# Antibody Fv variants against a tail assembly chaperone

The target was a tail assembly chaperone from Bifidobacterium pseudolongum.

Target sequence (residues named without a prefix): MTAKQTATVFDQDKPKTITSCGVKVTLSPAVFDDWRIVEMIADMQDGDNTSPQLLVRFLRTLLGRDQYERAMRELEEEDGRLPVETVTGFLTGLMEGIDPNS

Starting Fv (heavy chain H: and light chain L:, each numbered sequentially): VH: EVQLVESGGGLVQPGGSLRLSCAASGFTIRWYLMNWVRQAPGKGLEWVGEIRIAPNPDTTHYAESVKGRFTISRDDSKNSLYLQMNSLKTEDTAVYYCARIPKIINRFFNDDLNKAPWGQGTTVTVSS VL: DIVMTQTPLSLSVTPGQPASISCKSSQSLVNFLFTTLLNWVLQKPGQSPQRLIYEVSNRDSGVPDRFSGSGSGTDFTLKISRVEAEDVGVYYCMQSRGPLTFGQGTKLEIK

This is the structural model for those sequences.
Amino acid sequence: MTAKQTATVFDQDKPKTITSCGVKVTLSPAVFDDWRIVEMIADMQDGDNTSPQLLVRFLRTLLGRDQYERAMRELEEEDGRLPVETVTGFLTGLMEGIDPNS
Amino acid sequence: EVQLVESGGGLVQPGGSLRLSCAASGFTIRWYLMNWVRQAPGKGLEWVGEIRIAPNPDTTHYAESVKGRFTISRDDSKNSLYLQMNSLKTEDTAVYYCARIPKIINRFFNDDLNKAPWGQGTTVTVSS
Amino acid sequence: DIVMTQTPLSLSVTPGQPASISCKSSQSLVNFLFTTLLNWVLQKPGQSPQRLIYEVSNRDSGVPDRFSGSGSGTDFTLKISRVEAEDVGVYYCMQSRGPLTFGQGTKLEIK
């Protein structure tokens, strides 16, 4: 992953604030210049990798520890549960916000 | 089983209004980008609009031909998608489909999340 | 808007013979996850559309292996290795990279 690929994903070289499922997070272009993000994207394209741990690691790396923990707390139901469907929807909304042409 | 069922089509005069419904079963509509697509008699498929996963700030987008006249909404409590059509024109005559077409294939969860159902369609005829 | 150009617009095929449909997009369909969002949709006579292939080459569940998709860049192909009577209908390429757009459709008939 090069700086050229990072610029292609972001139309601008500025941090971007995204609201997904009512949760506001801020991402910078530098996130996609992280080799671990590249590795996780490649692993997600492998049809045999169904590990929920990869999803968790991807979100933590993408958001950073503090934003991840806050986002998870904000997504919790009143009873304290965090349904898998909710986290999947949150991820989808993040991806839509990252790529506004999607 | 993942299913979509449209309803609300009918005959209406130009300038009139009509509201289409799309009932989803087998999945929670709130967590998916949903589309309306139409097909005029004897013609190909034409995208009408989309509603993105709420509450994203830019939650709906429309084809230029319907912008300002059509409004997409969803009611999570009824697991349903709606298309409000105002100021109808004869060019709006078509079979209207709702469709879930995932942009991101989630290989971590069951296959139902990745299916791309279309409803059976509901017919709108705009004629004087 | 991403323009999808499909050729041919009509095919008449002897049963058991192969068929090939081309689709060209006006721009890249690759998202930030390096996934190419090109789909093939079939509408059989009197039926609603159904997706056959997603991400260029992946068959949906229940789609026979005689259907295959391929392509790179902006040029994509759907092939049917041995056309059967049940394959008649209109085939559309569809991009899901942005707001959906469709090719003009290719009507497949048995002669």

Every structure and binding outcome described here was computed rather than measured.

## The heavy-chain loops and the helix around Gly89

The first mutant was H:Trp31→Asn, in CDR-H1. The starting Fv could not be placed reliably on the target, so the tryptophan's contacts were unknown. Predicted affinity rose sharply, and this mutant became the parent, the best design so far and the base for further mutations. H:Asn31 rested against Gly89. A helical glycine lets a partner approach closely, which probably suited a small side chain better than a bulky indole.

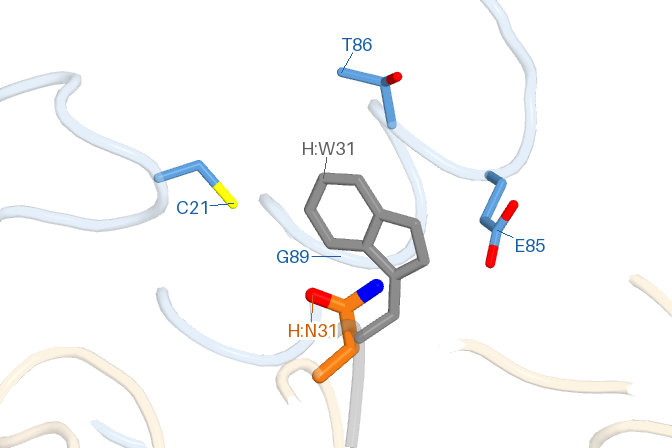
H:Trp31→Asn near Glu85 and Gly89, with the old side chain gray, the new one orange and target residues blue. In every panel, a dashed line is a polar contact in that particular model; the text goes by what most predictions agree on, which may be fewer bonds.

H:Ile105→Phe changed a CDR-H3 residue that lay against Leu55, Leu91, Thr92 and Met95. The calculation disfavored it. The ring reached Met44 and Phe58 but left Thr92, and H:Lys103 lost its salt bridge to Glu96. In this parent, fitting a larger group into the hydrophobic patch may have displaced the rest of the loop.

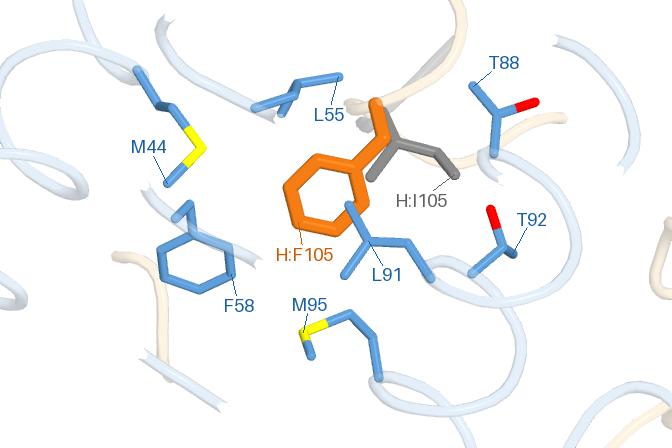
H:Ile105→Phe among Met44, Leu55, Phe58, Leu91 and Met95.

H:Phe109→Met/L:Phe32→Tyr altered two aromatic contacts. H:Phe109 touched Leu55, Thr88 and Leu91, while L:Phe32, in CDR-L1, sat among target residues including Val9, Phe32, Met95 and Ile98. The pair was predicted to be severely damaging, and no reliable complex emerged. Either losing a rigid ring or pushing a hydroxyl into largely nonpolar surroundings could have been responsible.

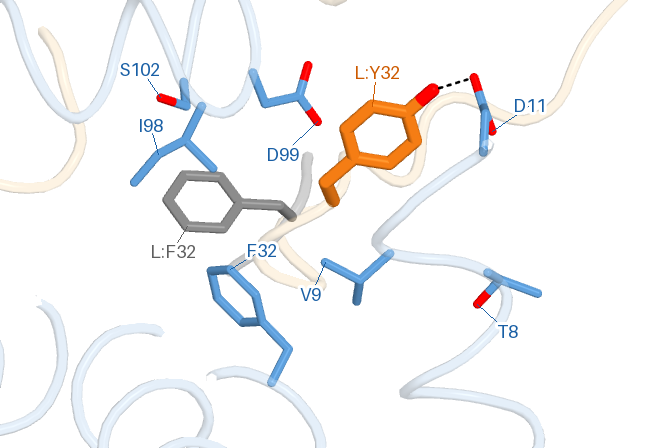
L:Phe32→Tyr beside the target's Val9, Phe32, Ile98 and Asp99.

## CDR-H2, the light chain and the target's two ends

In CDR-H2, H:Arg52→Asn/H:Ala54→Asn replaced an arginine that formed a salt bridge with Glu96 and a hydrogen bond with Asn101, and an alanine that touched Ser20. By the model, this mutant was far less likely to bind, and its position was uncertain. Short, neutral asparagine cannot reproduce arginine's charge pairing, a plausible cause, though the two mutations were not separated.

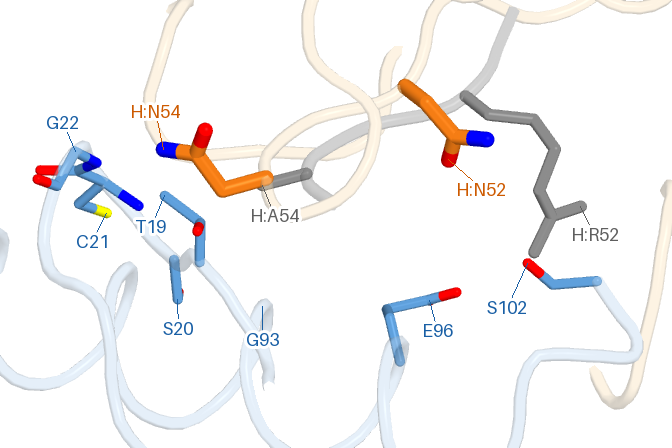
H:Arg52→Asn/H:Ala54→Asn with Ser20, Gly93 and Glu96.

Next came H:Pro55→Phe/L:Phe34→Asp/L:Ser96→Gln. The proline contacted Ile18, Glu96 and Gly97. L:Phe34 lay against Met1, Gln5 and Ile41, with a backbone hydrogen bond to Gln45, and L:Ser96 grazed Asn101. Predicted affinity fell steeply. H:Phe55 kept only Ile18, L:Asp34 engaged only Gln45, and L:Gln96 still just brushed Asn101. Thinner packing at two sites may explain the drop.

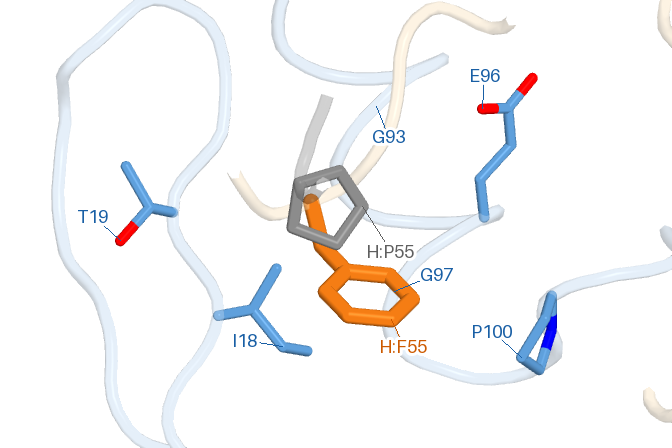
H:Pro55→Phe near Ile18, Glu96 and Gly97.

H:Pro55→Ser/H:Ile104→Arg/L:Asn31→Ser changed the same proline, along with an isoleucine that skimmed Ser102 and an asparagine that leaned on it. The calculation strongly disfavored the combination. H:Ser55 made a backbone hydrogen bond with Thr19, L:Ser31 stayed on Ser102, and H:Arg104 made only glancing contacts around Gln45. H:Arg52 lost its salt bridge and its bond to Asn101, which, together with a new charge lacking a target partner, may have outweighed the gains.

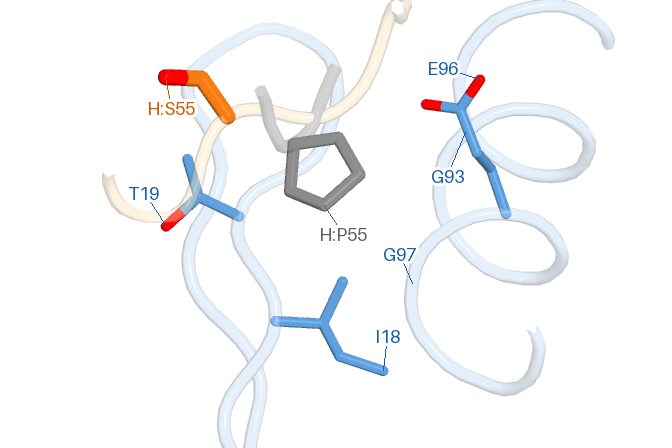
H:Pro55→Ser beside Ile18, Thr19 and Glu96.

L:Phe34→Gly/L:Arg97→Lys removed the ring on Met1, Gln5 and Ile41 and swapped a CDR-L3 arginine that paired with Asp99 and hydrogen-bonded to Pro100 and Asn101. This was expected to reduce affinity greatly, and the model found no convincing placement. Lysine keeps the charge but lacks arginine's hydrogen-bonding geometry, and glycine loosens a loop, so either could have contributed.

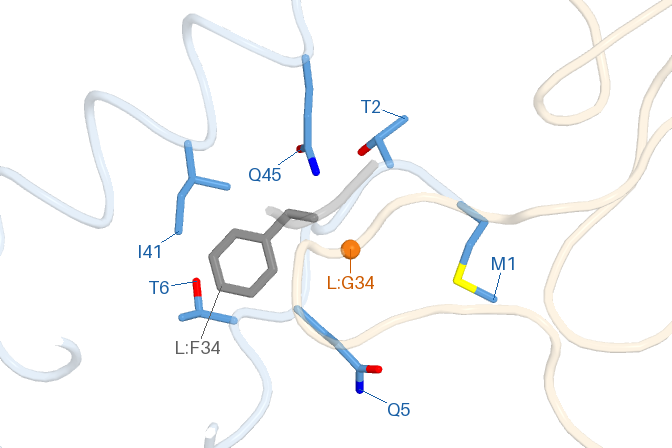
L:Phe34→Gly with Met1, Gln5, Ile41 and Gln45.

H:Pro55→Asp/L:Phe34→Ser again replaced the proline next to Ile18 and the ring next to Ile41. Predicted affinity rose, making this the new parent. H:Asp55 paired backbone to backbone with Thr19, and L:Ser34 hydrogen-bonded to the backbone of Met1. The Fv also shifted, bringing H:Asn31 and H:Tyr32 onto Glu85 while giving up the H:Lys103 salt bridge. The benefit may have come from this reseating as a whole, and neither old side chain was indispensable.

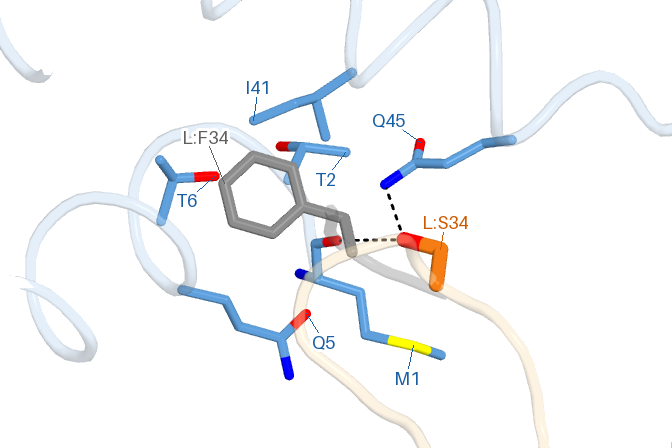
L:Phe34→Ser with Met1, Gln5, Ile41 and Gln45.

H:Asn56→Glu/L:Phe32→Ile/L:Ser34→Gly followed. In the shifted parent, H:Asn56 bonded to the backbones of Thr17 and Thr19, L:Phe32 touched Phe10, Phe58 and Met95, and L:Ser34 met Met1 and Gln45. The mutations were predicted to be tolerated, with essentially no change, and the parent was kept. H:Glu56 retained the Thr19 bond, L:Ile32 contacted Met95 and Ile98, and L:Gly34 made little contact. A new hydrogen bond from H:Asn31 to Glu85 perhaps helped offset the losses.

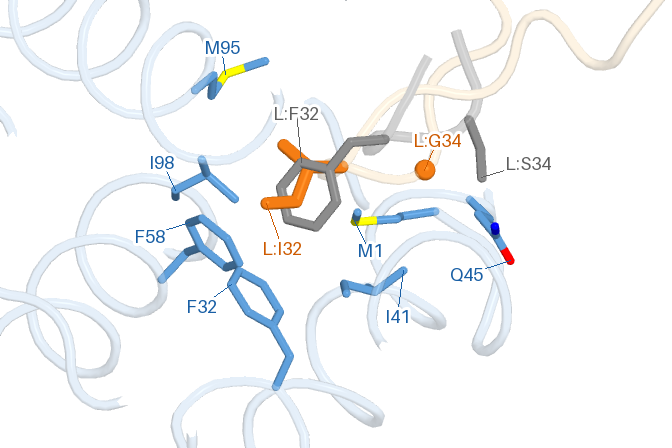
L:Phe32→Ile/L:Ser34→Gly near Ile41, Gln45, Met95 and Ile98.

## The Thr19 strand and the surface around Met95

H:Ala54→Asn/H:Asn56→Asp/H:Asn106→Phe changed an alanine that contacted Gly93 and Glu96, the asparagine at Thr17 and Thr19, and a CDR-H3 asparagine bonded to the backbone of Thr50. The calculation favored this mutant, and it was carried forward. H:Asn54 hydrogen-bonded to the Gly93 backbone, H:Asp56 to both the backbone and side chain of Thr19, and H:Phe106 settled against Thr88 and Leu91. Both the polar bonds and the added nonpolar burial could have helped. The result also suggested that losing H:Arg52 had been the larger problem in the earlier double-asparagine mutant.

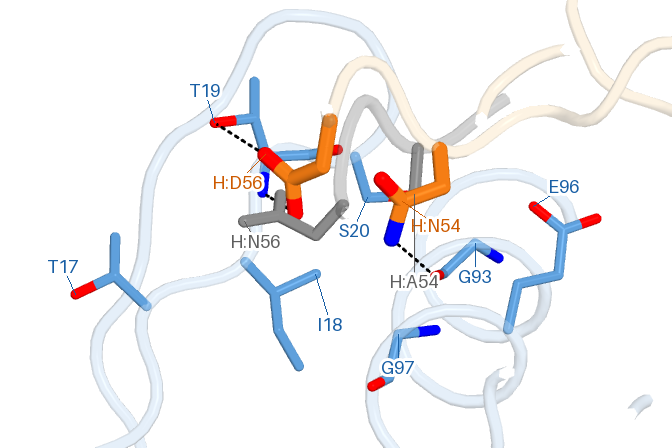
H:Ala54→Asn/H:Asn56→Asp with Thr17, Thr19, Gly93 and Glu96.

H:Asp55→His/H:Asp56→Asn/H:Ile105→Phe replaced both aspartates on Thr19 and an isoleucine that by now had no consistent target contact. By the model, this mutant was more likely to bind, and it became the parent. H:His55 lay against Cys21, H:Asn56 came away from the target, and H:Ile53 and H:Asn54 formed backbone hydrogen bonds with Cys21 and Gly22. This new pairing may have supplied the gain, although no mutation was isolated. H:Phe105 only grazed Gln45, a very different setting from the patch where it had been disfavored.

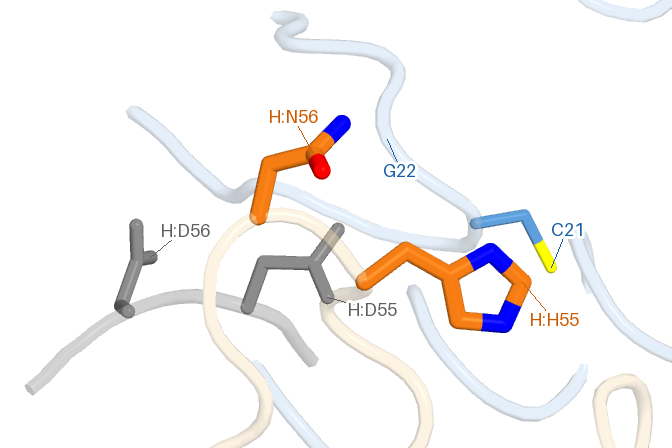
H:Asp55→His/H:Asp56→Asn near Cys21 and Gly22, with the old binder overlaid on the new pose.

In H:Leu33→Asn/L:Phe32→His/L:Thr35→Gln, the leucine had rested on Glu96, the phenylalanine on Met1, Val9, Met95, Ile98 and Asp99, and the threonine had hydrogen-bonded to Gln45. Predicted affinity dropped sharply. H:Asn33 bonded to Glu96 and L:His32 to the backbones of Val9 and Met95, but L:Gln35 scarcely reached Gln45, and CDR-H2 lost bonds to Gly22 and Ser102. The new polar contacts probably did not repay the lost bonds and nonpolar packing.

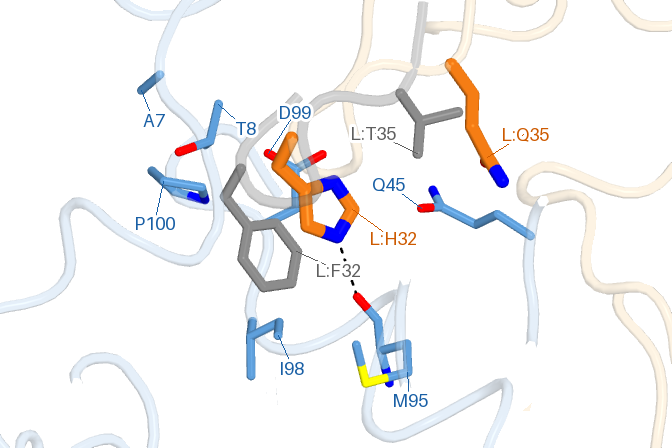
L:Phe32→His/L:Thr35→Gln with Gln45, Met95, Ile98 and Asp99.

H:His55→Glu/L:Arg97→Asn exchanged the histidine on Cys21 and the arginine paired with Asp99. It was predicted to be damaging. L:Asn97 made no lasting target contact, and H:Glu55 moved to Thr19 as H:Ile53 lost its bond to Cys21. The missing salt bridge and the altered backbone pairing were both plausible causes.

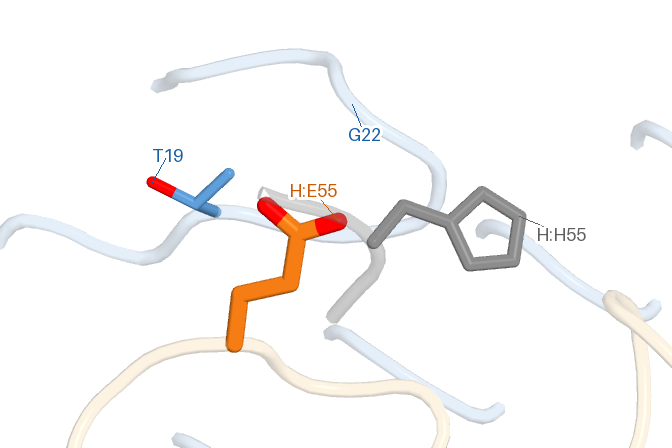
H:His55→Glu near Thr19 and Gly22, with the old binder overlaid on the new pose.

H:Leu33→Arg/H:His55→Asp/L:Ser34→Gly changed the leucine on Glu96, the histidine on Cys21 and a serine now hydrogen-bonded to Gln5. The set was expected to reduce affinity. H:Arg33 gained a salt bridge with Glu96 and bonds to Ser102, but L:Gly34 lost Gln5. The Fv shifted, with H:Asp55 on Thr19 and the backbone bonds to Cys21 and Gly22 gone. The added charge pair apparently could not make up for these losses.

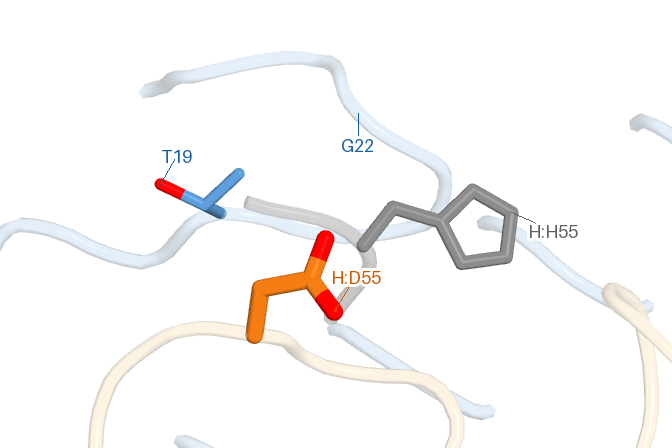
H:His55→Asp near Thr19 and Gly22, with the old binder overlaid on the new pose.

## The whole interface

The best design was the parent produced by H:Asp55→His/H:Asp56→Asn/H:Ile105→Phe. Relative to the start it carried H:Trp31→Asn/H:Ala54→Asn/H:Pro55→His/H:Ile105→Phe/H:Asn106→Phe/L:Phe34→Ser, with far higher predicted affinity and a confidently modelled interface.

Its sequence: VH: EVQLVESGGGLVQPGGSLRLSCAASGFTIRNYLMNWVRQAPGKGLEWVGEIRINHNPDTTHYAESVKGRFTISRDDSKNSLYLQMNSLKTEDTAVYYCARIPKIFFRFFNDDLNKAPWGQGTTVTVSS VL: DIVMTQTPLSLSVTPGQPASISCKSSQSLVNFLSTTLLNWVLQKPGQSPQRLIYEVSNRDSGVPDRFSGSGSGTDFTLKISRVEAEDVGVYYCMQSRGPLTFGQGTKLEIK

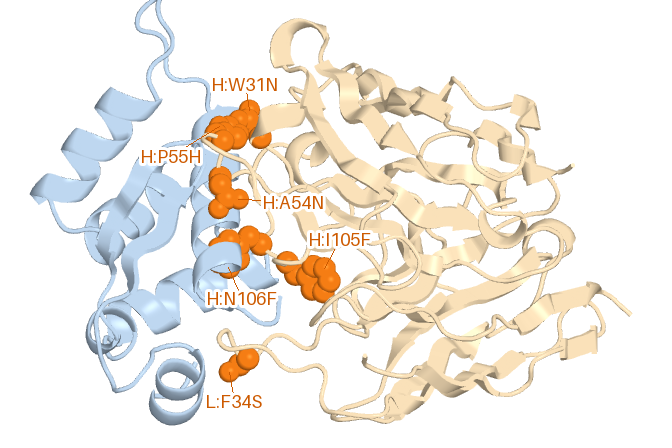
The final complex, with the target pale blue, the binder pale orange and side chains that differ from the start as orange spheres.

The predictions favored nonpolar side chains over the target's helices: H:Ile104, H:Phe106 and H:Phe108 across Thr88, Leu91, Thr92 and Met95, H:Phe109 at Pro52 and Val84, and L:Phe32 and L:Leu33 around Met1 and Met95. Around these, they favored polar partners: H:Thr28 and H:Tyr32 for Glu85, H:Arg52 for Ser102, L:Ser34 for Gln5, L:Thr35 for Gln45 and L:Arg97 for Asp99. The clearest single preference was asparagine over tryptophan at H:31. CDR-H2 fared best with histidine at H:55 and its backbone paired with Cys21 and Gly22.

The changes to avoid, judged mostly from combined mutations, were replacing H:Arg52 or L:Arg97, putting a polar ring at L:32, and enlarging H:105 when it already sat in the hydrophobic patch. Once the backbone pairing with Cys21 and Gly22 had formed, every mutant that disturbed it was disfavored by the calculation, even those that gained a salt bridge.